A review of minibinder variants against SpoVG

The site on the putative septation protein SpoVG, from the Terrabacteria group, is a surface of strands and loops where aromatic rings lie among acidic and basic side chains. A helical binder has to cover those rings while accommodating the charged and polar groups around them, which are costly to remove from water unless they receive a partner in return.

The target sequence is: MEVTDVRIKRVENEGRMKAIVSVTFDDEFVVHDIRIIEGDKGLFIAMPSRKTSSGHFRDVAHPINSAARAKIEEAVLKQYNGEDSK

The starting design, a 68-residue minibinder, is: SKEEAKKLRAAIKKTKSTQKTFRKNFYKNARKNGGASAKAEKNFYATQKKFGKTYDALEAALAEAESQ

Modelled complex:
């Protein structure tokens, strides 16, 4: 499983949430609503949750091991830091 | 029944509050630590799945109670 595309929409005035991200895997599968969060020790990603019509949260996608998580986070943050000029 | 529906709506509201607090604490700790450990993240998603099953059960029971 490889990250083959990363789309970043920077957001303003959302406090610690800095961007909303879509990640495409193997040119075949996309996960929307990954978020870049500013923590006290730097940026990290949060996986998407949906707010239901009833107003509660359900998680929709996440990595199931640390290698998968690291691969996604590295690709997303590398592109986020490299896109400051655009 | 009207009484059953009222109890179920209260249970859903309480579950929402519990989930909100759990999620808030997870992200508060993640911000302090520069992310969550693999164990903490696994537990977070397992717990979120459990909340989802609880909502499914309560919302199904509520729909049945309201259809009487």
């Amino acid at each position: 499983m490889e990250v083959t595309d990363v789309r970043i929409k920077r957001v303003e005035n959302e406090g610690r949430m800095k961007a909303i991200v879509s990640v495409t895997f193997d040119d075949e599968f996309v996960v929307h609503d990954i978020r870049i969060i500013e923590g006290d020790k730097g940026l990290f990603i949060a996986m998407p949750s949906r707010k239901t019509s009833s107003g509660h949260f359900r998680d929709v996608a996440h990595p199931i091991n640390s290698a998968a998580r690291a691969k996604i986070e590295e690709a997303v943050l590398k592109q986020y830091n490299g896109e400051d000029s655009k | 029944s009207k009484e059953e529906a009222k109890k179920l709506r209260a249970a859903i509201k309480k579950t929402k509050s519990t989930q909100k607090t759990f999620r808030k604490n997870f992200y508060k700790n993640a911000r302090k630590n520069g992310g969550a450990s693999a164990k903490a993240e696994k537990n977070f998603y397992a717990t979120q799945k459990k909340f989802g099953k609880t909502y499914d059960a309560l919302e199904a029971a509520l729909a049945e109670a309201e259809s009487q």

All structures here are computed, and each outcome reflects how a structure prediction model scores the variant's interface, with nothing measured. At the start, the binder's first helix meets the target around F44, H56 and F57, and its second helix reaches target H56, R58, D59, H62 and R69. Each design makes one swap in the current lead, which is initially the starting design.

Y45->N changes a tyrosine in the binder's second helix that rests against target D59 and H62. The design is inferior by the score. The model cannot place it reliably, so its contacts are unknown, but asparagine is probably too small to cover the surface that the ring does.

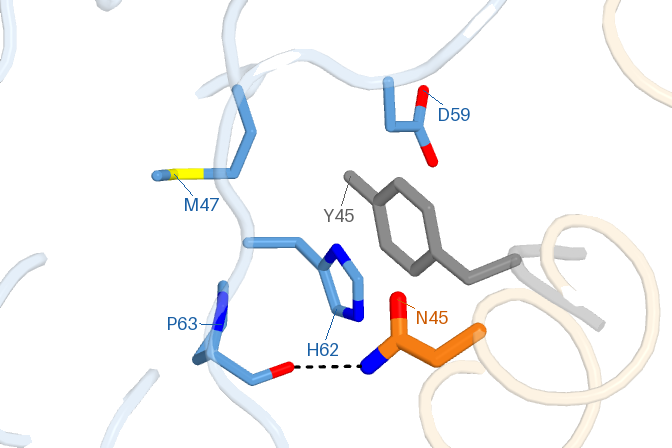
Binder swap Y45->N near target D59 and H62, with the old side chain in gray, the new one in orange and target residues in blue. Dashes in these pictures mark polar contacts in a single prediction; the text counts only contacts that most of the models share.

In the binder's first helix, Q19->V replaces a glutamine that lies against target F57 and hydrogen bonds to its backbone. By the score, this is inferior to the current lead. No dependable bound structure emerges. A likely reason is that the short, nonpolar valine side chain cannot make that hydrogen bond.

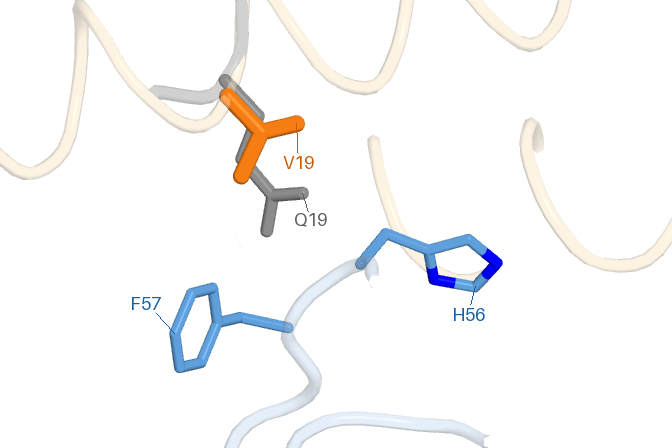
Binder swap Q19->V, overlaid on the earlier design's pose, beside target H56 and F57.

F44->S acts on the binder's own F44, in the second helix, which only grazes target D59. The result is inferior by the score, and its position on the target is uncertain. So faint a contact hardly explains the loss; the ring may instead help hold the binder's helices together.

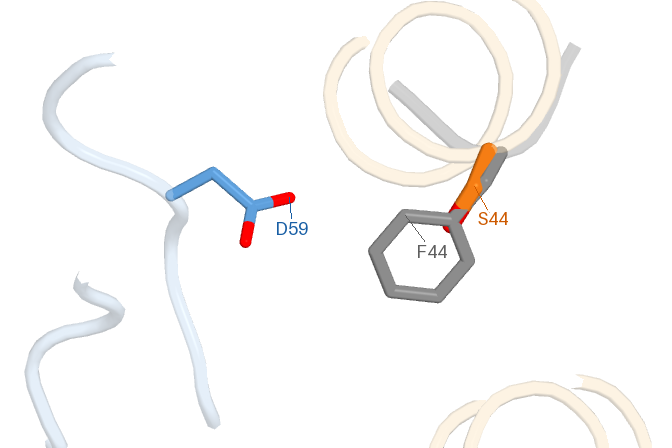
Binder swap F44->S, overlaid on the earlier design's pose, near target D59.

Y45->L puts an aliphatic side chain where the binder's tyrosine meets target D59 and H62. It scores as inferior to the current lead and yields no trustworthy placement. Taken with asparagine, leucine suggests that neither polarity nor hydrophobicity alone can stand in for the tyrosine ring.

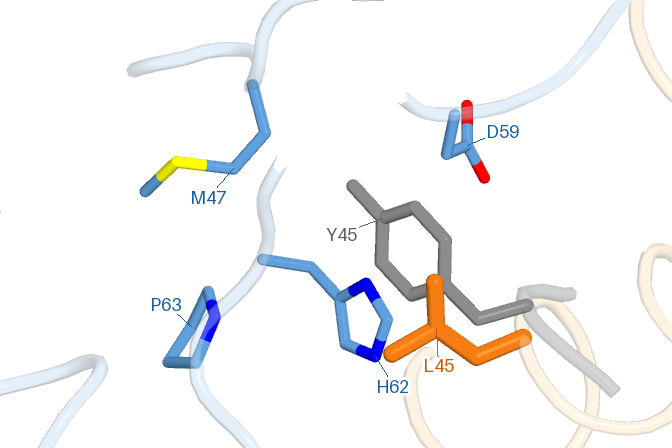
Binder swap Y45->L among target M47, D59, H62 and P63.

R31->I replaces an arginine in the binder's first helix that lies against target R16 and F44 and shares a backbone-to-backbone hydrogen bond with target D40. This design is superior by the score and becomes the current lead. Isoleucine keeps those contacts, so the likely benefit is the removal of a positive charge close to target R16, with a nonpolar surface left against the target's ring. The gain comes even though binder Q48 loses contact with target D59, and binder E59 loses its hydrogen bond to target H56.

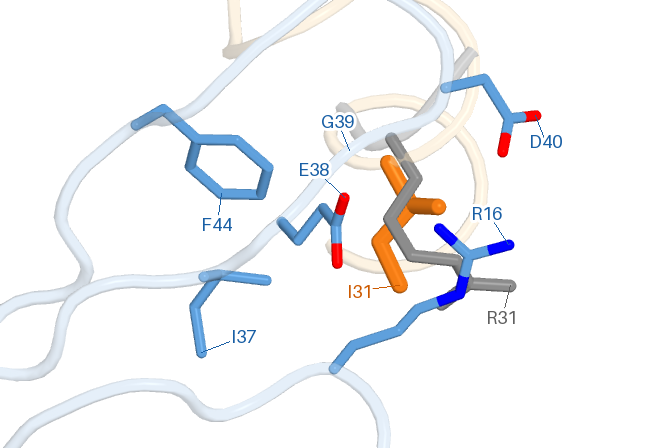
Binder swap R31->I with target R16, G39, D40 and F44.

K32->N alters the neighbouring binder lysine, which only brushes target D40 and K41. The score finds it inferior to the current lead. Asparagine touches the same residues just as lightly, so the contacts leave the result unexplained. Weaker helix formation, or the loss of a distant attraction to target D40, could contribute.

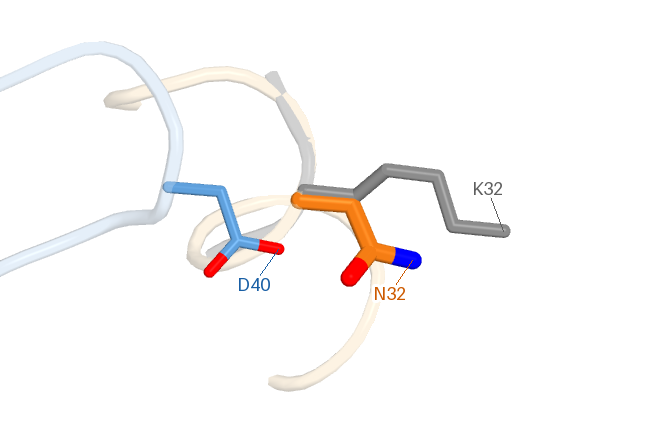
Binder swap K32->N next to target D40.

Y27->R exchanges a tyrosine in the binder's first helix that has a glancing contact with target A46. The design is far inferior by the score, and the model finds no convincing way to seat it. The old contact is too slight to account for this. Possibly the ring supports the binder's fold, or occupies a sheltered space that tolerates charge poorly.

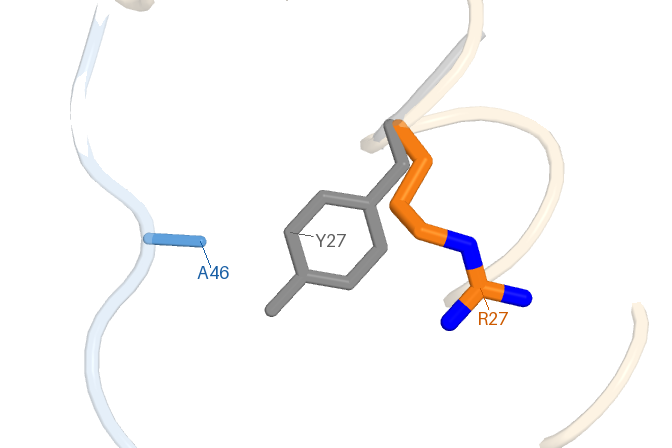
Binder swap Y27->R, overlaid on the earlier design's pose, near target A46.

Q19->F puts an aromatic ring in place of the binder glutamine that contacts target F57 and bonds to its backbone. The variant is inferior by the score. Phenylalanine merely skims target H56 and F57, and the wider interface shifts. Binder Y27 and Y45 gain hydrogen bonds to target D59, and binder Q48 meets target R58, while binder Y55 leaves target H56 and binder D56 loses its salt bridge to target R58. Added bulk appears to be no substitute for the backbone hydrogen bond.

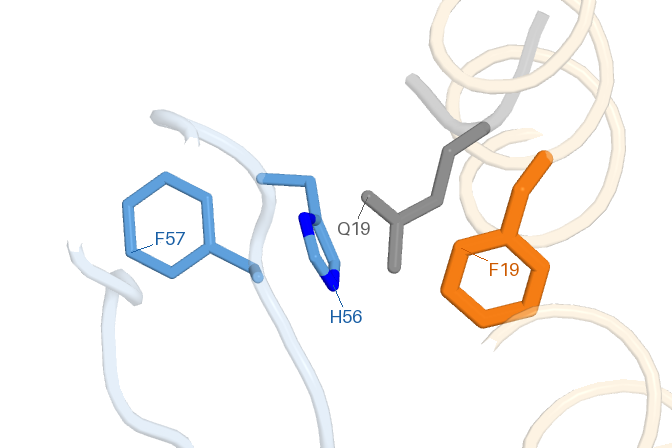
Binder swap Q19->F beside target H56 and F57.

A36->P falls in the loop between the binder's helices, where alanine has no consistent contact with the target. By the score it is superior, and it joins I31 in the current lead. The proline now rests against target R69. This added contact may explain the gain, and proline's restricted backbone may also steady the loop.

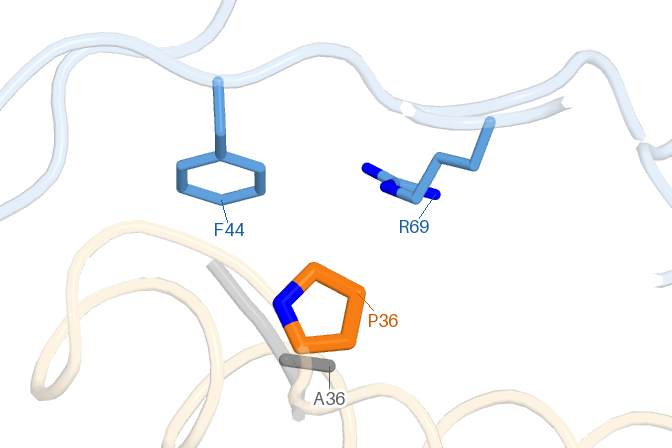
Binder swap A36->P with target F44 and R69.

Y45->N is now made in this updated lead, where the binder's tyrosine still covers target D59 and H62. It proves far inferior by the score. Asparagine retains the contact with target H62 but loses that with D59, which supports the idea that the ring is needed to span both. Elsewhere, binder I31 gains contact with target G39 and binder E59 hydrogen bonds to target S54, without making up the difference.

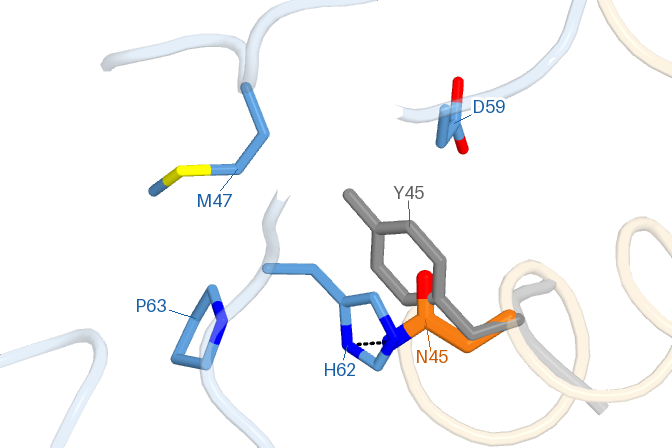
Binder swap Y45->N among target M47, D59, H62 and P63.

Y55->F removes the hydroxyl from a tyrosine in the binder's second helix that sits against target H56. The design is far superior by the score and takes over as the current lead. The ring stays against the histidine, and binder E59 gains a hydrogen bond to target S54. That bond also appears in the preceding design, so it is no guarantee of improvement, and the contacts do not fully explain so large a gain. One possibility is that phenylalanine keeps the packing without the cost of partly burying a hydroxyl.

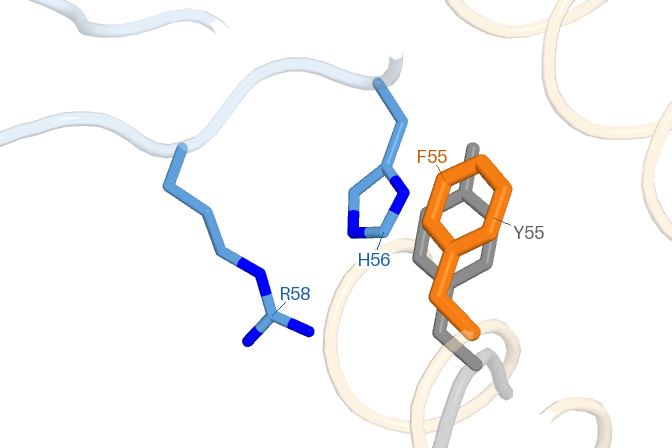
Binder swap Y55->F near target H56 and R58.

Y45->Q offers a longer amide than asparagine in place of the binder ring that lies on target D59 and H62. Against the current lead, it is far inferior by the score. Its bound arrangement is unresolved, but the result suggests that extra reach cannot replace a broad, rigid aromatic face.

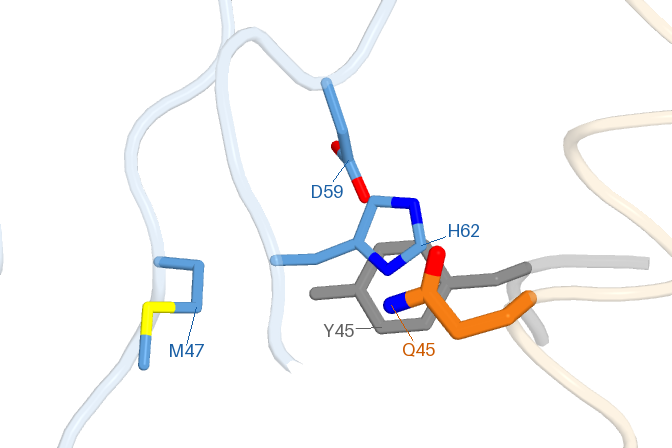
Binder swap Y45->Q with target M47, D59 and H62.

K49->R keeps the positive charge at a position in the binder's second helix that makes no lasting target contact. The score is essentially unchanged, and the current lead keeps its lysine. Arginine just reaches target H62, apparently too lightly to matter.

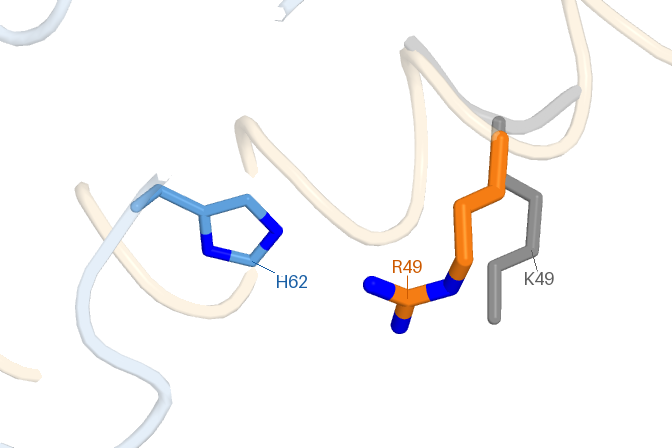
Binder swap K49->R near target H62.

K16->E reverses the charge of a lysine in the binder's first helix that hydrogen bonds to the backbone of target S54 and lies along target G55 and H56. This design scores as inferior. Of those contacts, glutamate keeps only the one with H56. Lysine can donate a hydrogen bond to a backbone carbonyl and a carboxylate cannot, which probably accounts for the loss.

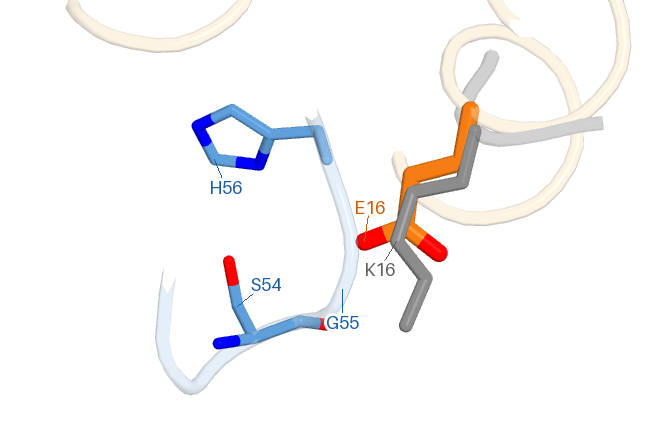
Binder swap K16->E beside target S54, G55 and H56.

Q19->E trades the binder amide that bonds to the backbone of target F57 for an acid of nearly the same shape. The outcome is far inferior by the score. Glutamate leaves target F57 to contact and hydrogen bond with target H56. Binder R23 loses its hydrogen bond to target S49, and binder D56 its salt bridge to target R58. In exchange, binder Y45 bonds to target D59, while binder Q48 touches target R58 and bonds to the backbone of target D59. Since the size hardly changes, the likely causes are the missing amide donor and the added charge.

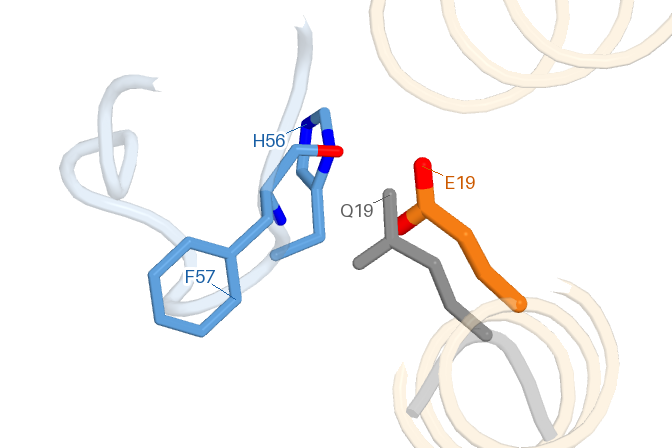
Binder swap Q19->E with target H56 and F57.

A30->V enlarges an alanine in the binder's first helix that sits against target F44. The score rates it inferior to the current lead. Valine touches the same ring, so the contacts offer no explanation. Its branched side chain may crowd a close fit, or suit the helix less well than alanine does.

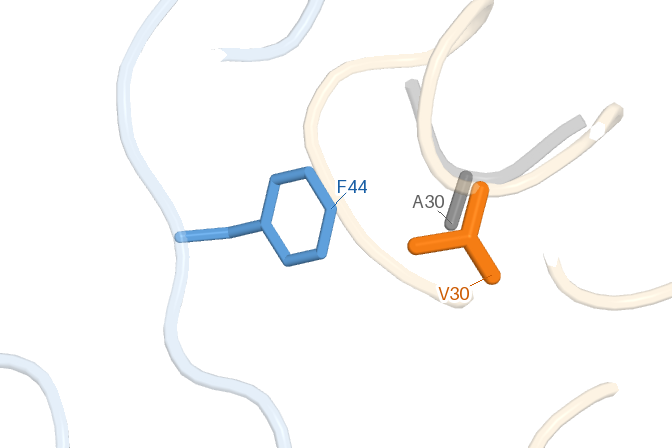
Binder swap A30->V next to target F44.

Q19->R brings a long, positively charged side chain to the binder position that engages the backbone of target F57. It is far inferior by the score, with no reliable placement on the target. Arginine can donate hydrogen bonds, so a donor alone seems insufficient. Across the swaps at this position, the best-supported inference is that it needs a neutral hydrogen-bonding group with glutamine's reach.

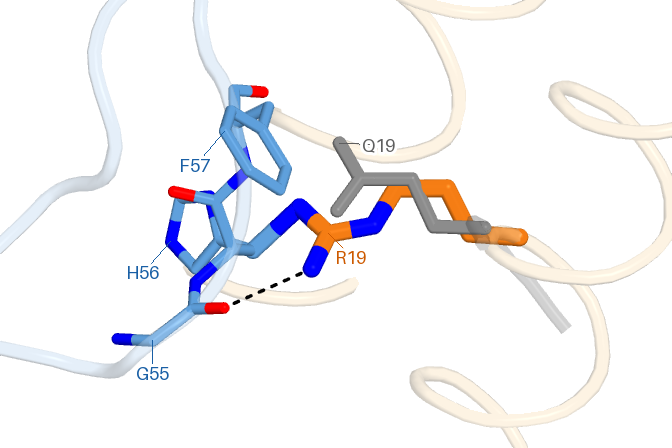
Binder swap Q19->R near target G55, H56 and F57.

The best design overall carries R31->I, A36->P and Y55->F. It is far superior to the starting design by the score, and its interface is predicted with confidence.

Its sequence is: SKEEAKKLRAAIKKTKSTQKTFRKNFYKNAIKNGGPSAKAEKNFYATQKKFGKTFDALEAALAEAESQ

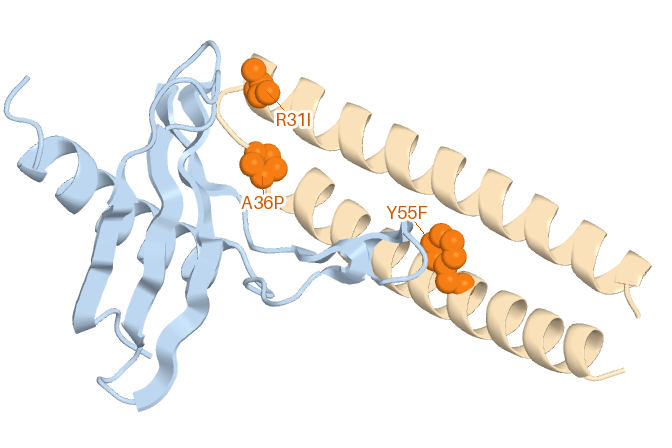
The whole final complex, with the target in pale blue, the binder in pale orange and the side chains changed by R31->I, A36->P and Y55->F as orange spheres.

The predictions favor a binder that pairs with the target's exposed backbone. That means glutamine at binder position 19 for target F57 and lysine at position 16 for target S54. They also favor aromatic rings against the target's histidines, with tyrosine at binder position 45 spanning target D59 and H62, and phenylalanine at position 55 on target H56. Around target F44, the preference is for a small alanine at binder position 30 and an uncharged isoleucine at 31, while a loop proline at 36 suits target R69.

Modelled salt bridges complete the interface, joining binder R23 to target D59, binder E41 to target R69 and binder D56 to target R58, although no swap tests them directly. The predictions argue against a positive charge beside target R16, an acid at binder position 16, charged or nonpolar replacements at 19, and amide or aliphatic replacements at 45. They also favor keeping binder Y27, K32 and F44, where even a faint contact with the target does not make a residue free to change.